# Side-chain changes in a minibinder against a bacterial ferritin family protein

The target was a bacterial protein of the ferritin family, possibly a single domain of it. Its site was a mostly helical surface, with hydrophobic side chains bordered by polar residues and loops.

Target sequence: MNKNYSIEEILEIAVKIEENGVLFYRTLAEQTRDKRIEELFRFLEGEEREHISVFKNIYENLTKKTFEKAFSEEEANMYLHALIENRIFKKPEEIISTVSRNDGLSAVDIAIQVEKDTILYYYEILENLTGKEKDLVKELINQEKTHVYRLTTLKNTLRG

Starting binder, 63 residues: MKKKLSSEEVFEMMEKISEAIKSGETSDEEIKEMLKDLVERAPDNIMAVTFAAAILAILDSNQ

Modelled complex:
């Protein structure tokens, strides 16, 4: 079986996921003309920013001062590998073709998939933690589940 | 064959695109070209592809 990641490596990937999430939601909020989409994405941006602080704090509590050598581009590839397992479009041309025919619902659908993939990854982190740090990640998972609910509700409103 | 972007370069390019959008000085067509270039140079980076797909969806809905 695959046991290739230290907890420190897993937490570094989580910070990257959150950093990309902040940029993702901010950029979409800045681009959309739909006020309902804008308001939700700005809220989600704020929540993702808070998650960065939580994961960085957990990382620091584990206390591995020379961790810099373990952080590399290979960790980004491991993140990509984990997300591919969850079936976010396998080919760029399929993704671009689908989007160019869609409205704002496609952006919300994409966001829902991103949130689901994040939840799956955070459950893997949970398996590697105990005590207070585990409770913090459980709370983050619950917040990510709420994100899926809010996005789904918005999606249904936009259809109606 | 185009040079592939590292994960850090992907994030930097995403930041550039975000700033171009925020400034309002970059046309939708130019933004689309930047997104296409990002995907072509990082086709296996799911965050790059996801970022590009979502922005393209918003750009199309704004029309």
């Amino acid at each position: 079986m695959n046991k290739n990641y230290s907890i420190e490596e897993i937490l570094e990937i989580a910070v990257k996921i959150e950093e990309n999430g902040v940029l993702f939601y901010r950029t979409l909020a800045e681009q959309t003309r739909d006020k309902r989409i804008e308001e939700l994405f700005r809220f989600l941006e704020g929540e993702e920013r808070e998650h960065i602080s939580v994961f960085k704090n957990i990382y620091e509590n584990l206390t591995k001062k020379t961790f810099e050598k373990a952080f590399s581009e290979e960790e980004a590839n491991m993140y990509l590998h984990a997300l591919i397992e969850n079936r976010i479009f396998k080919k760029p041309e399929e993704i671009i073709s689908t989007v160019s025919r869609n409205d704002g619902l496609s952006a919300v659908d994409i966001a829902i998939q991103v949130e689901k993939d994040t939840i799956l990854y955070y459950y893997e982190i949970l398996e590697n933690l105990t005590g207070k740090e585990k409770d913090l990640v459980k709370e983050l998972i619950n917040q990510e589940k709420t994100h899926v609910y809010r996005l789904t509700t918005l999606k249904n409103t936009l259809r109606g | 064959m185009k040079k592939k972007l590292s994960s850090e370069e992907v994030f930097e390019m995403m930041e550039k695109i975000s700033e171009a959008i925020k400034s309002g000085e970059t046309s939708d067509e130019e933004i689309k070209e930047m997104l296409k270039d990002l995907v072509e140079r990082a086709p296996d980076n799911i965050m790059a592809v996801t970022f590009a797909a979502a922005i393209l969806a918003i750009l199309d809905s704004n029309q």

The binder met the site mainly through helices 1 and 3. Each step mutated the incumbent, meaning the best design so far. All structures and all verdicts on binding came from computation, not measurement.

## Helix 3 and its neighbors

Step 1 was F51E+I55L, and the variant was predicted to perform far worse than the incumbent. In helix 3, binder Phe51 had rested against target Leu23, Phe24 and Thr27, and Ile55 against Thr27 and Leu28. The variant had no reliable pose. Placing a carboxylate on that greasy patch was the likelier problem.

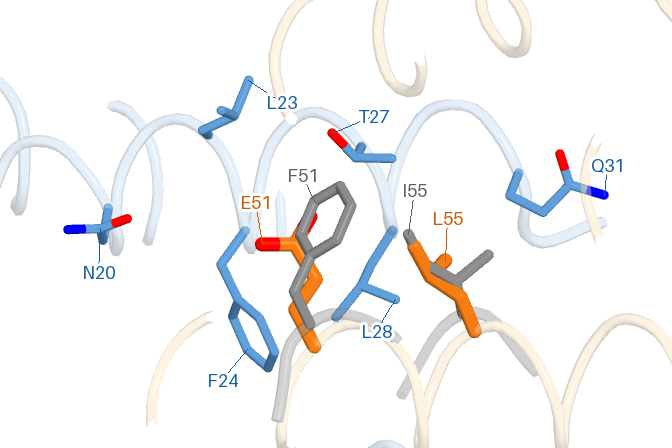
F51E+I55L overlaid on the earlier pose near target Leu23, Phe24, Thr27 and Leu28, with old side chains gray, new ones orange and target residues blue. The close-ups each come from a single predicted structure, whose polar contacts are dashed; the text goes by what most predictions agree on, which may be fewer bonds.

With S18A+T50Y in step 2, the binder was expected to bind more avidly. Binder Thr50 had touched target Phe24, whereas Tyr50 reached Ile110, Gln113 and Val114 and hydrogen-bonded to Asp117. In helix 1, Ala18 stayed against target Thr27 but gave up the serine's hydrogen bond. A ring with a polar tip plausibly suited the mixed surface around position 50, though neither mutation was tested alone. Both were carried forward.

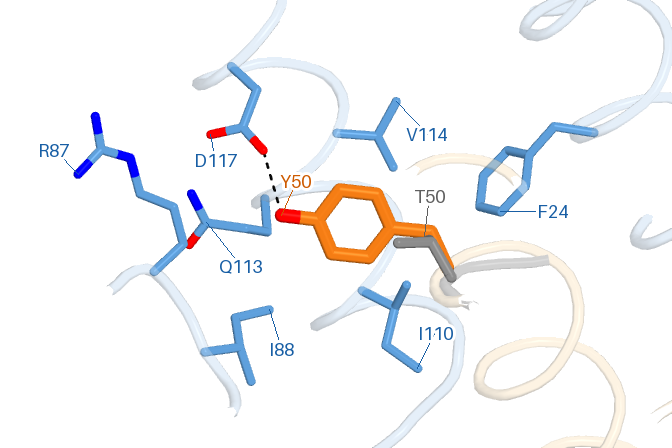
T50Y with target Phe24, Ile110, Gln113, Val114 and Asp117.

In the presence of E15D+I21V+D60L, step 3, modelled binding appeared greatly diminished. Binder Glu15 had lain against target Leu23 and Ile21 against Gln31, while Asp60 only grazed Val99. Shortening both helix 1 side chains may have loosened the fit, but with no dependable pose the cause stayed open.

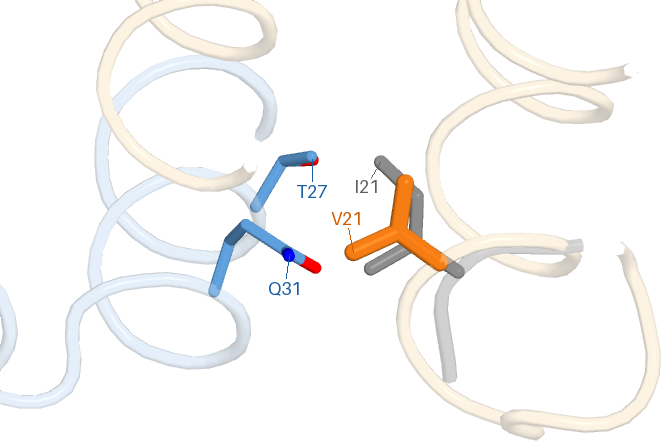
I21V overlaid on the earlier pose, beside target Thr27 and Gln31.

Step 4, M47V+F51R, was predicted to fall far below the incumbent and gave no trustworthy pose. Binder Met47 had contacted target Asn20, and Phe51 had covered Phe24 and Thr27. Valine offered less reach and favors helices less, while arginine again put a charge where an aromatic ring had been. Either could have contributed.

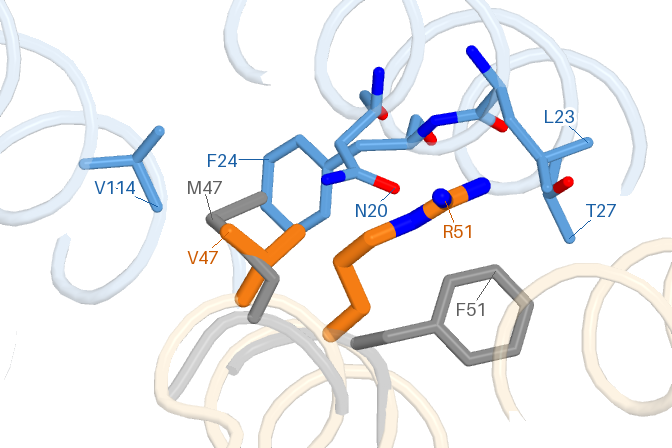
M47V+F51R overlaid on the earlier pose, with target Asn20, Phe24 and Thr27.

## The ends of the binding helices

With S7R+L59T+N62D in step 5, the binder was expected to bind less avidly. Binder Ser7 had hydrogen-bonded to target Asn77 and the backbone of Glu73 and Glu74; Arg7 instead formed a salt bridge with Glu85. Thr59 replaced leucine's packing against target Gln31 with a hydrogen bond. Asp62 stayed against target Arg33 but lost the bond to the Gln31 backbone, which an ionized carboxylate cannot donate. The new polar contacts apparently did not repay the losses.

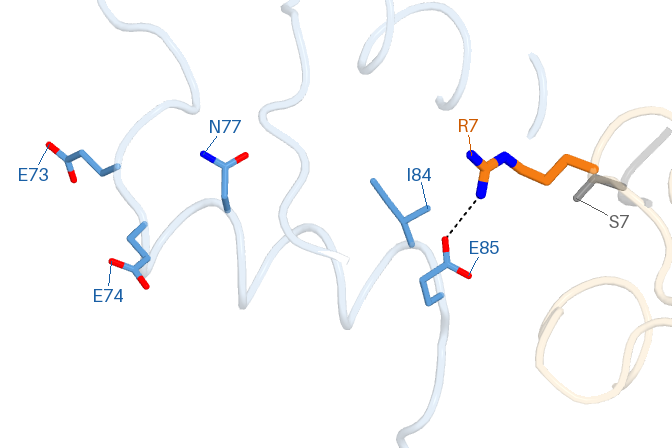
S7R with target Glu73, Glu74, Asn77 and Glu85.

Step 6 was I46M alone, and predicted binding appeared diminished. At the start of helix 3, binder Ile46 had only brushed target Ile84, while Met46 reached Asn86 and Phe89. Meanwhile binder Ser7 lost its contacts with target Glu73. The longer, more flexible side chain may have shifted the binder, but the contacts did not clearly explain the drop.

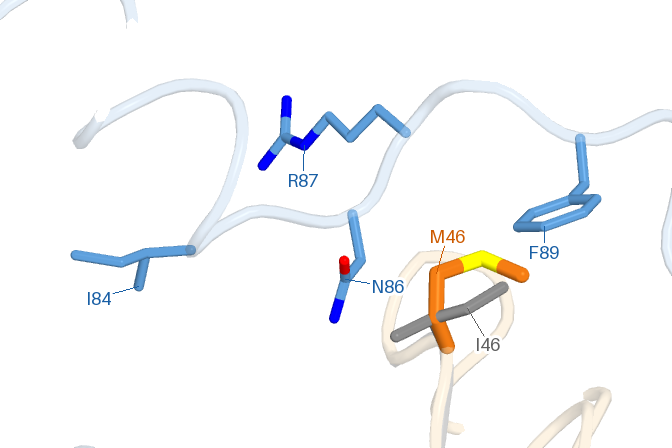
I46M with target Ile84, Asn86 and Phe89.

## Along the face of helix 3

The K36V+A54Y variant of step 7 was computed to perform far worse than the incumbent, and could not be placed reliably. Binder Lys36, in helix 2, had made no lasting contact. Ala54, however, had nestled among target Phe24, Leu28, Ala107 and Ile110. A space that snug around a methyl group probably had no room for tyrosine.

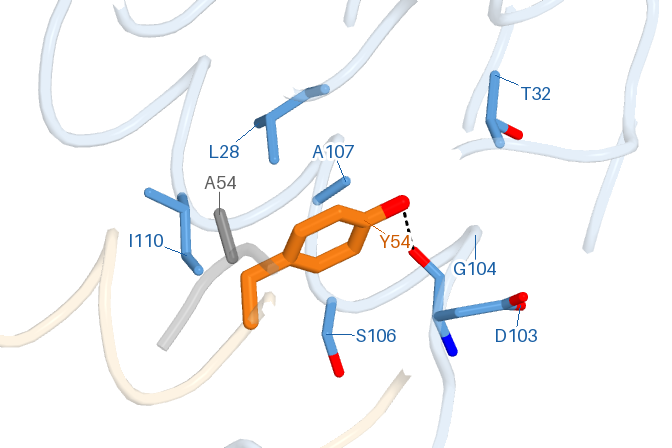
A54Y with target Leu28, Thr32, Ala107 and Ile110.

With L56Q+D60R in step 8, the modelled binder gripped the target more avidly. Binder Leu56 had leaned on target Val99, and Gln56 only skimmed that area. Where Asp60 had hardly reached Val99, Arg60 hydrogen-bonded to the target backbone at Val99, Ser100 and Arg101, and also to Asn102. Arginine's length and donor groups suit exposed carbonyls, making it the likelier contributor. The pair joined the incumbent together.

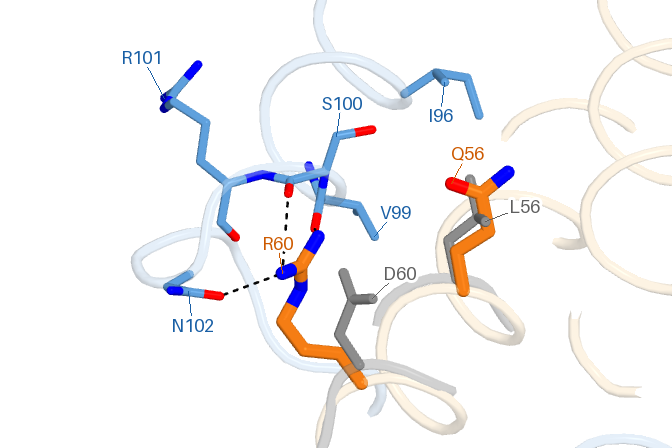
L56Q+D60R with target Ile96, Val99, Ser100, Arg101 and Asn102.

Under M14I+F51K in step 9, predicted binding appeared sharply reduced, and no credible pose emerged. Binder Met14 had sat against target Leu23, and Phe51 against Phe24 and Thr27. Branching at position 14 may have mattered, but lysine fitted the pattern of glutamate and arginine: position 51 seemed to reject either charge.

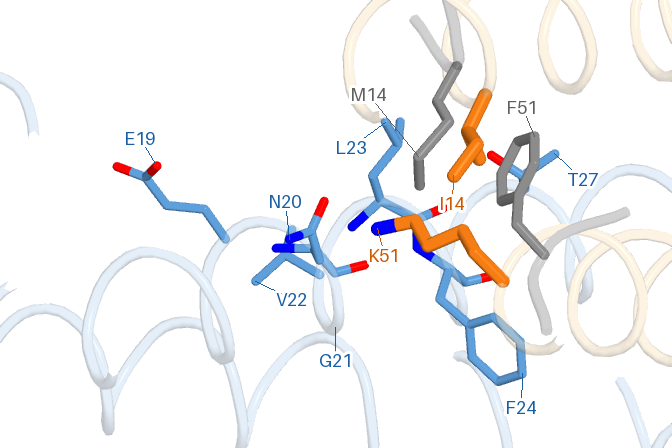
M14I+F51K overlaid on the earlier pose, with target Leu23, Phe24 and Thr27.

Step 10, M47F, was predicted to outperform the incumbent and replaced it. Binder Met47 had touched target Asn20; Phe47 kept that contact and added Ile17 and Leu80. Binder Ser7 lost its bond to target Asn77, and Ile46 its contact with Ile84. As the only mutation, M47F earned the credit, probably because a broad, rigid ring covered hydrophobic surface that methionine had missed.

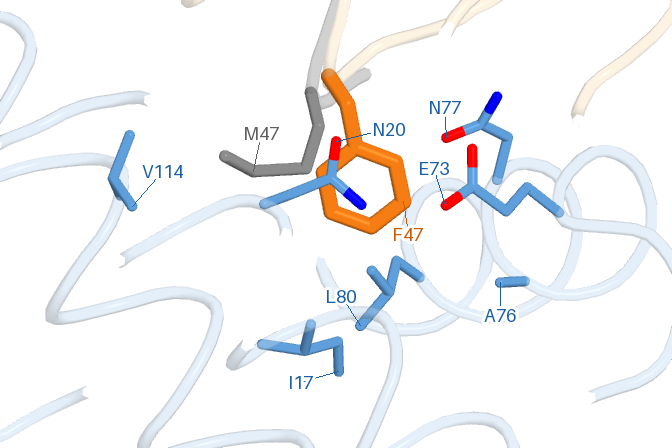
M47F with target Ile17, Asn20 and Leu80.

## The surface around target Leu23 and Leu28

With F11Y+D44E+I55L in step 11, the binder was expected to bind more tightly, and all three mutations were kept. Binder Tyr11 lay against target Glu19, Asn20 and Leu23, just as phenylalanine had. Loop residue 44 remained marginal, grazing target His81 instead of Asn77 and Pro92. Leu55 kept target Thr27 and Leu28 and added Gln31. These modest changes did not single out a cause, but leucine's acceptance here pointed further toward F51E as the problem in step 1.

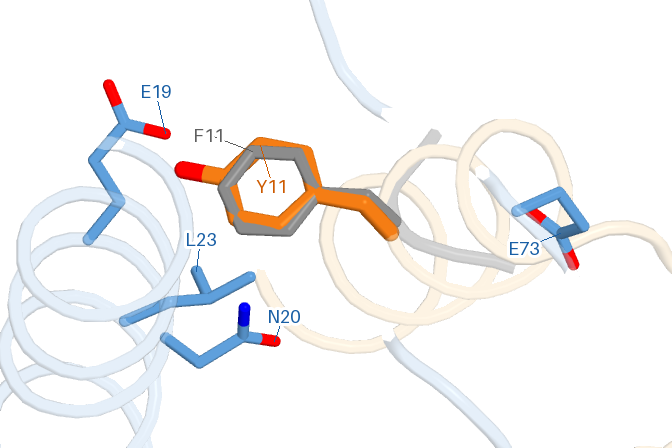
F11Y with target Glu19, Asn20 and Leu23.

In the presence of E15N+A54S, step 12, computed binding appeared weakened. Binder Asn15 still touched target Leu23, and Ser54 kept all of alanine's neighbors, but Phe51 lost contact with target Phe24. Burying a hydroxyl among nonpolar side chains was a plausible cost, although E15N could have shared the blame.

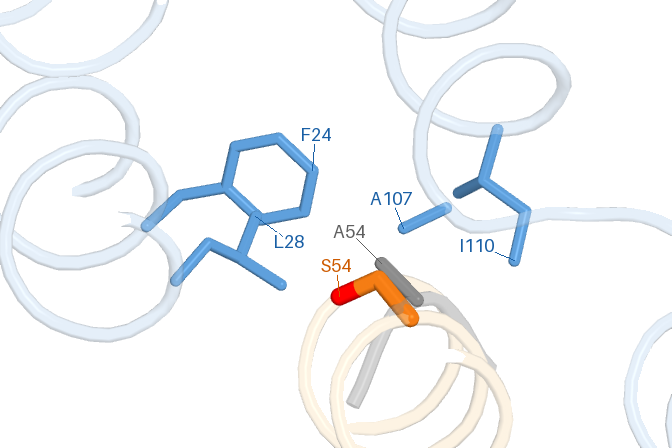
A54S with target Phe24, Leu28, Ala107 and Ile110.

## The periphery

Step 13 was S6N, predicted to perform on par with the incumbent and not kept. In the loop before helix 1, binder Ser6 had grazed target Glu73, and Asn6 grazed Glu74. Exchanging small polar residues at this fringe seemed to matter little.

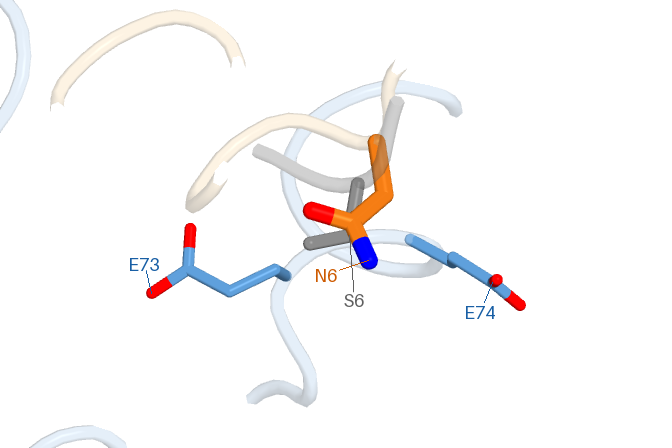
S6N beside target Glu73 and Glu74.

With I31L+I46M in step 14, the binder was expected to bind less avidly. Binder residue 31, in helix 2, scarcely reached target Gln31 in either form, and neither Ile46 nor Met46 held a steady contact. The contacts offered no explanation, though the result agreed with the earlier loss from I46M alone.

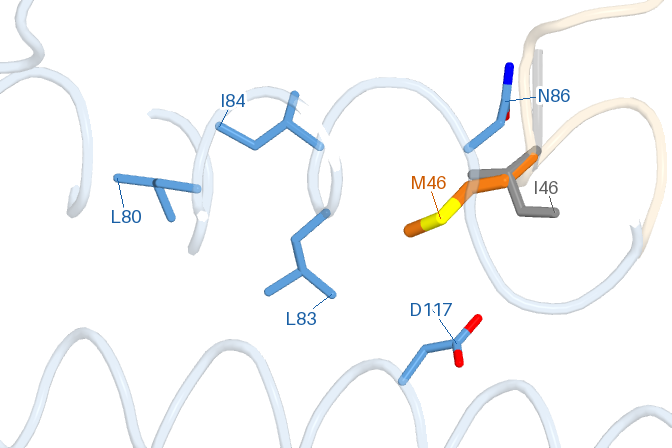
I46M with target Leu80, Leu83, Ile84 and Asn86.

## Across the target helix bearing Thr27

Under Y11E+A18I in step 15, modelled binding appeared diminished. Binder Glu11 formed a salt bridge with target Lys16 but gave up the ring's contacts with Glu19, Asn20 and Leu23. Ile18 touched target Leu23 instead of Thr27, while binder Met14 and Glu15 both lost Leu23. Removing a ring and adding bulk farther along may have unseated helix 1.

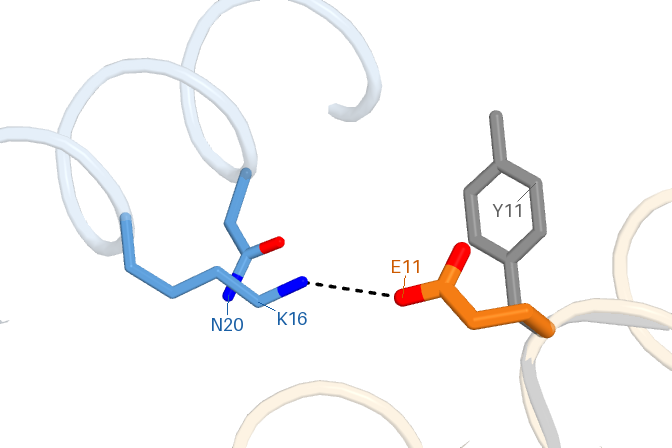
Y11E with target Lys16 and Asn20, the old binder overlaid on the new pose.

The F51K+A54G variant of step 16 was predicted to perform far worse than the incumbent. Binder Lys51 kept target Thr27 but lost Phe24, and Gly54 only skimmed Leu28, Ala107 and Ile110. Binder Tyr11 and Met14 also came away from target Leu23. Both mutations removed nonpolar contact from the center, and glycine may have destabilized the helix too.

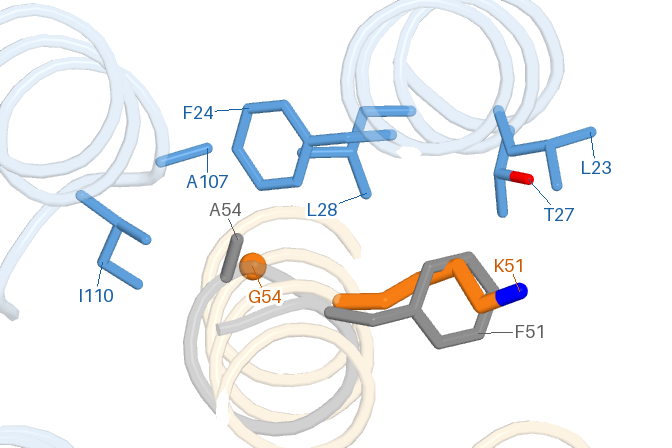
F51K+A54G with target Leu23, Phe24, Thr27, Leu28, Ala107 and Ile110.

With K22R+L59I in step 17, the binder was expected to bind about as before, so the incumbent stayed. Binder Lys22 had hardly touched target Glu30; Arg22 formed a salt bridge with it but also approached the like-charged Arg26. Ile59 contacted target Gln31 as leucine had, while binder Arg60 lost Asn102. Gains and losses may have cancelled.

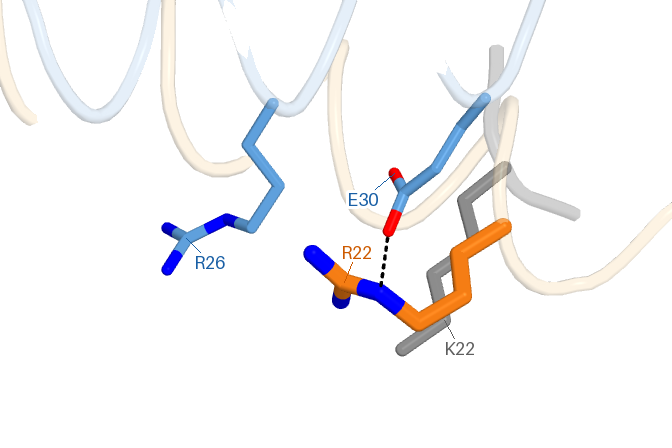
K22R with target Arg26 and Glu30.

## The whole interface

The best design was the one from step 11, carrying F11Y+S18A+D44E+M47F+T50Y+I55L+L56Q+D60R. It was predicted to bind far better than the starting binder, with a confidently modelled interface.

Final sequence: MKKKLSSEEVYEMMEKIAEAIKSGETSDEEIKEMLKDLVERAPENIFAVYFAAALQAILRSNQ

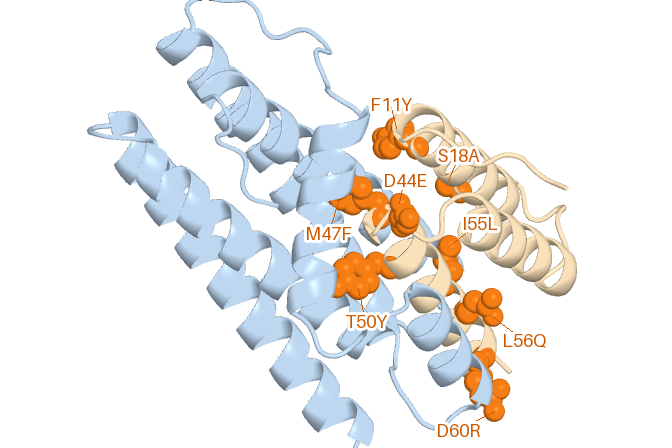
The final complex, with the target pale blue, the binder pale orange and side chains that differ from the start as orange spheres.

The predictions favored a largely nonpolar face on binder helix 3. They favored phenylalanine at 47 against target Ile17, Asn20 and Leu80; tyrosine at 50 over Ile110 and Val114, bonding to Asp117; and phenylalanine at 51 against Phe24 and Thr27. Alanine suited binder position 54, with leucine at 55 and the unmutated Ile58 alongside target Leu28. Only the gain from Phe47 was isolated.

Around that core, the favored designs had an aromatic ring at binder position 11 over target Leu23 and a small residue at 18 facing Thr27. Hydrogen-bond donors suited the far end of helix 3, with binder Arg60 near target Asn102 and Asn62 at the Gln31 and Arg33 backbone.

The predictions argued against methionine at binder position 46 and, though always from combined mutations, against a charge at 51 or anything bulkier, smaller or more polar than alanine at 54. No variant that added a salt bridge at the rim improved predicted binding, so such a bridge looked like a poor trade for existing packing or hydrogen bonds.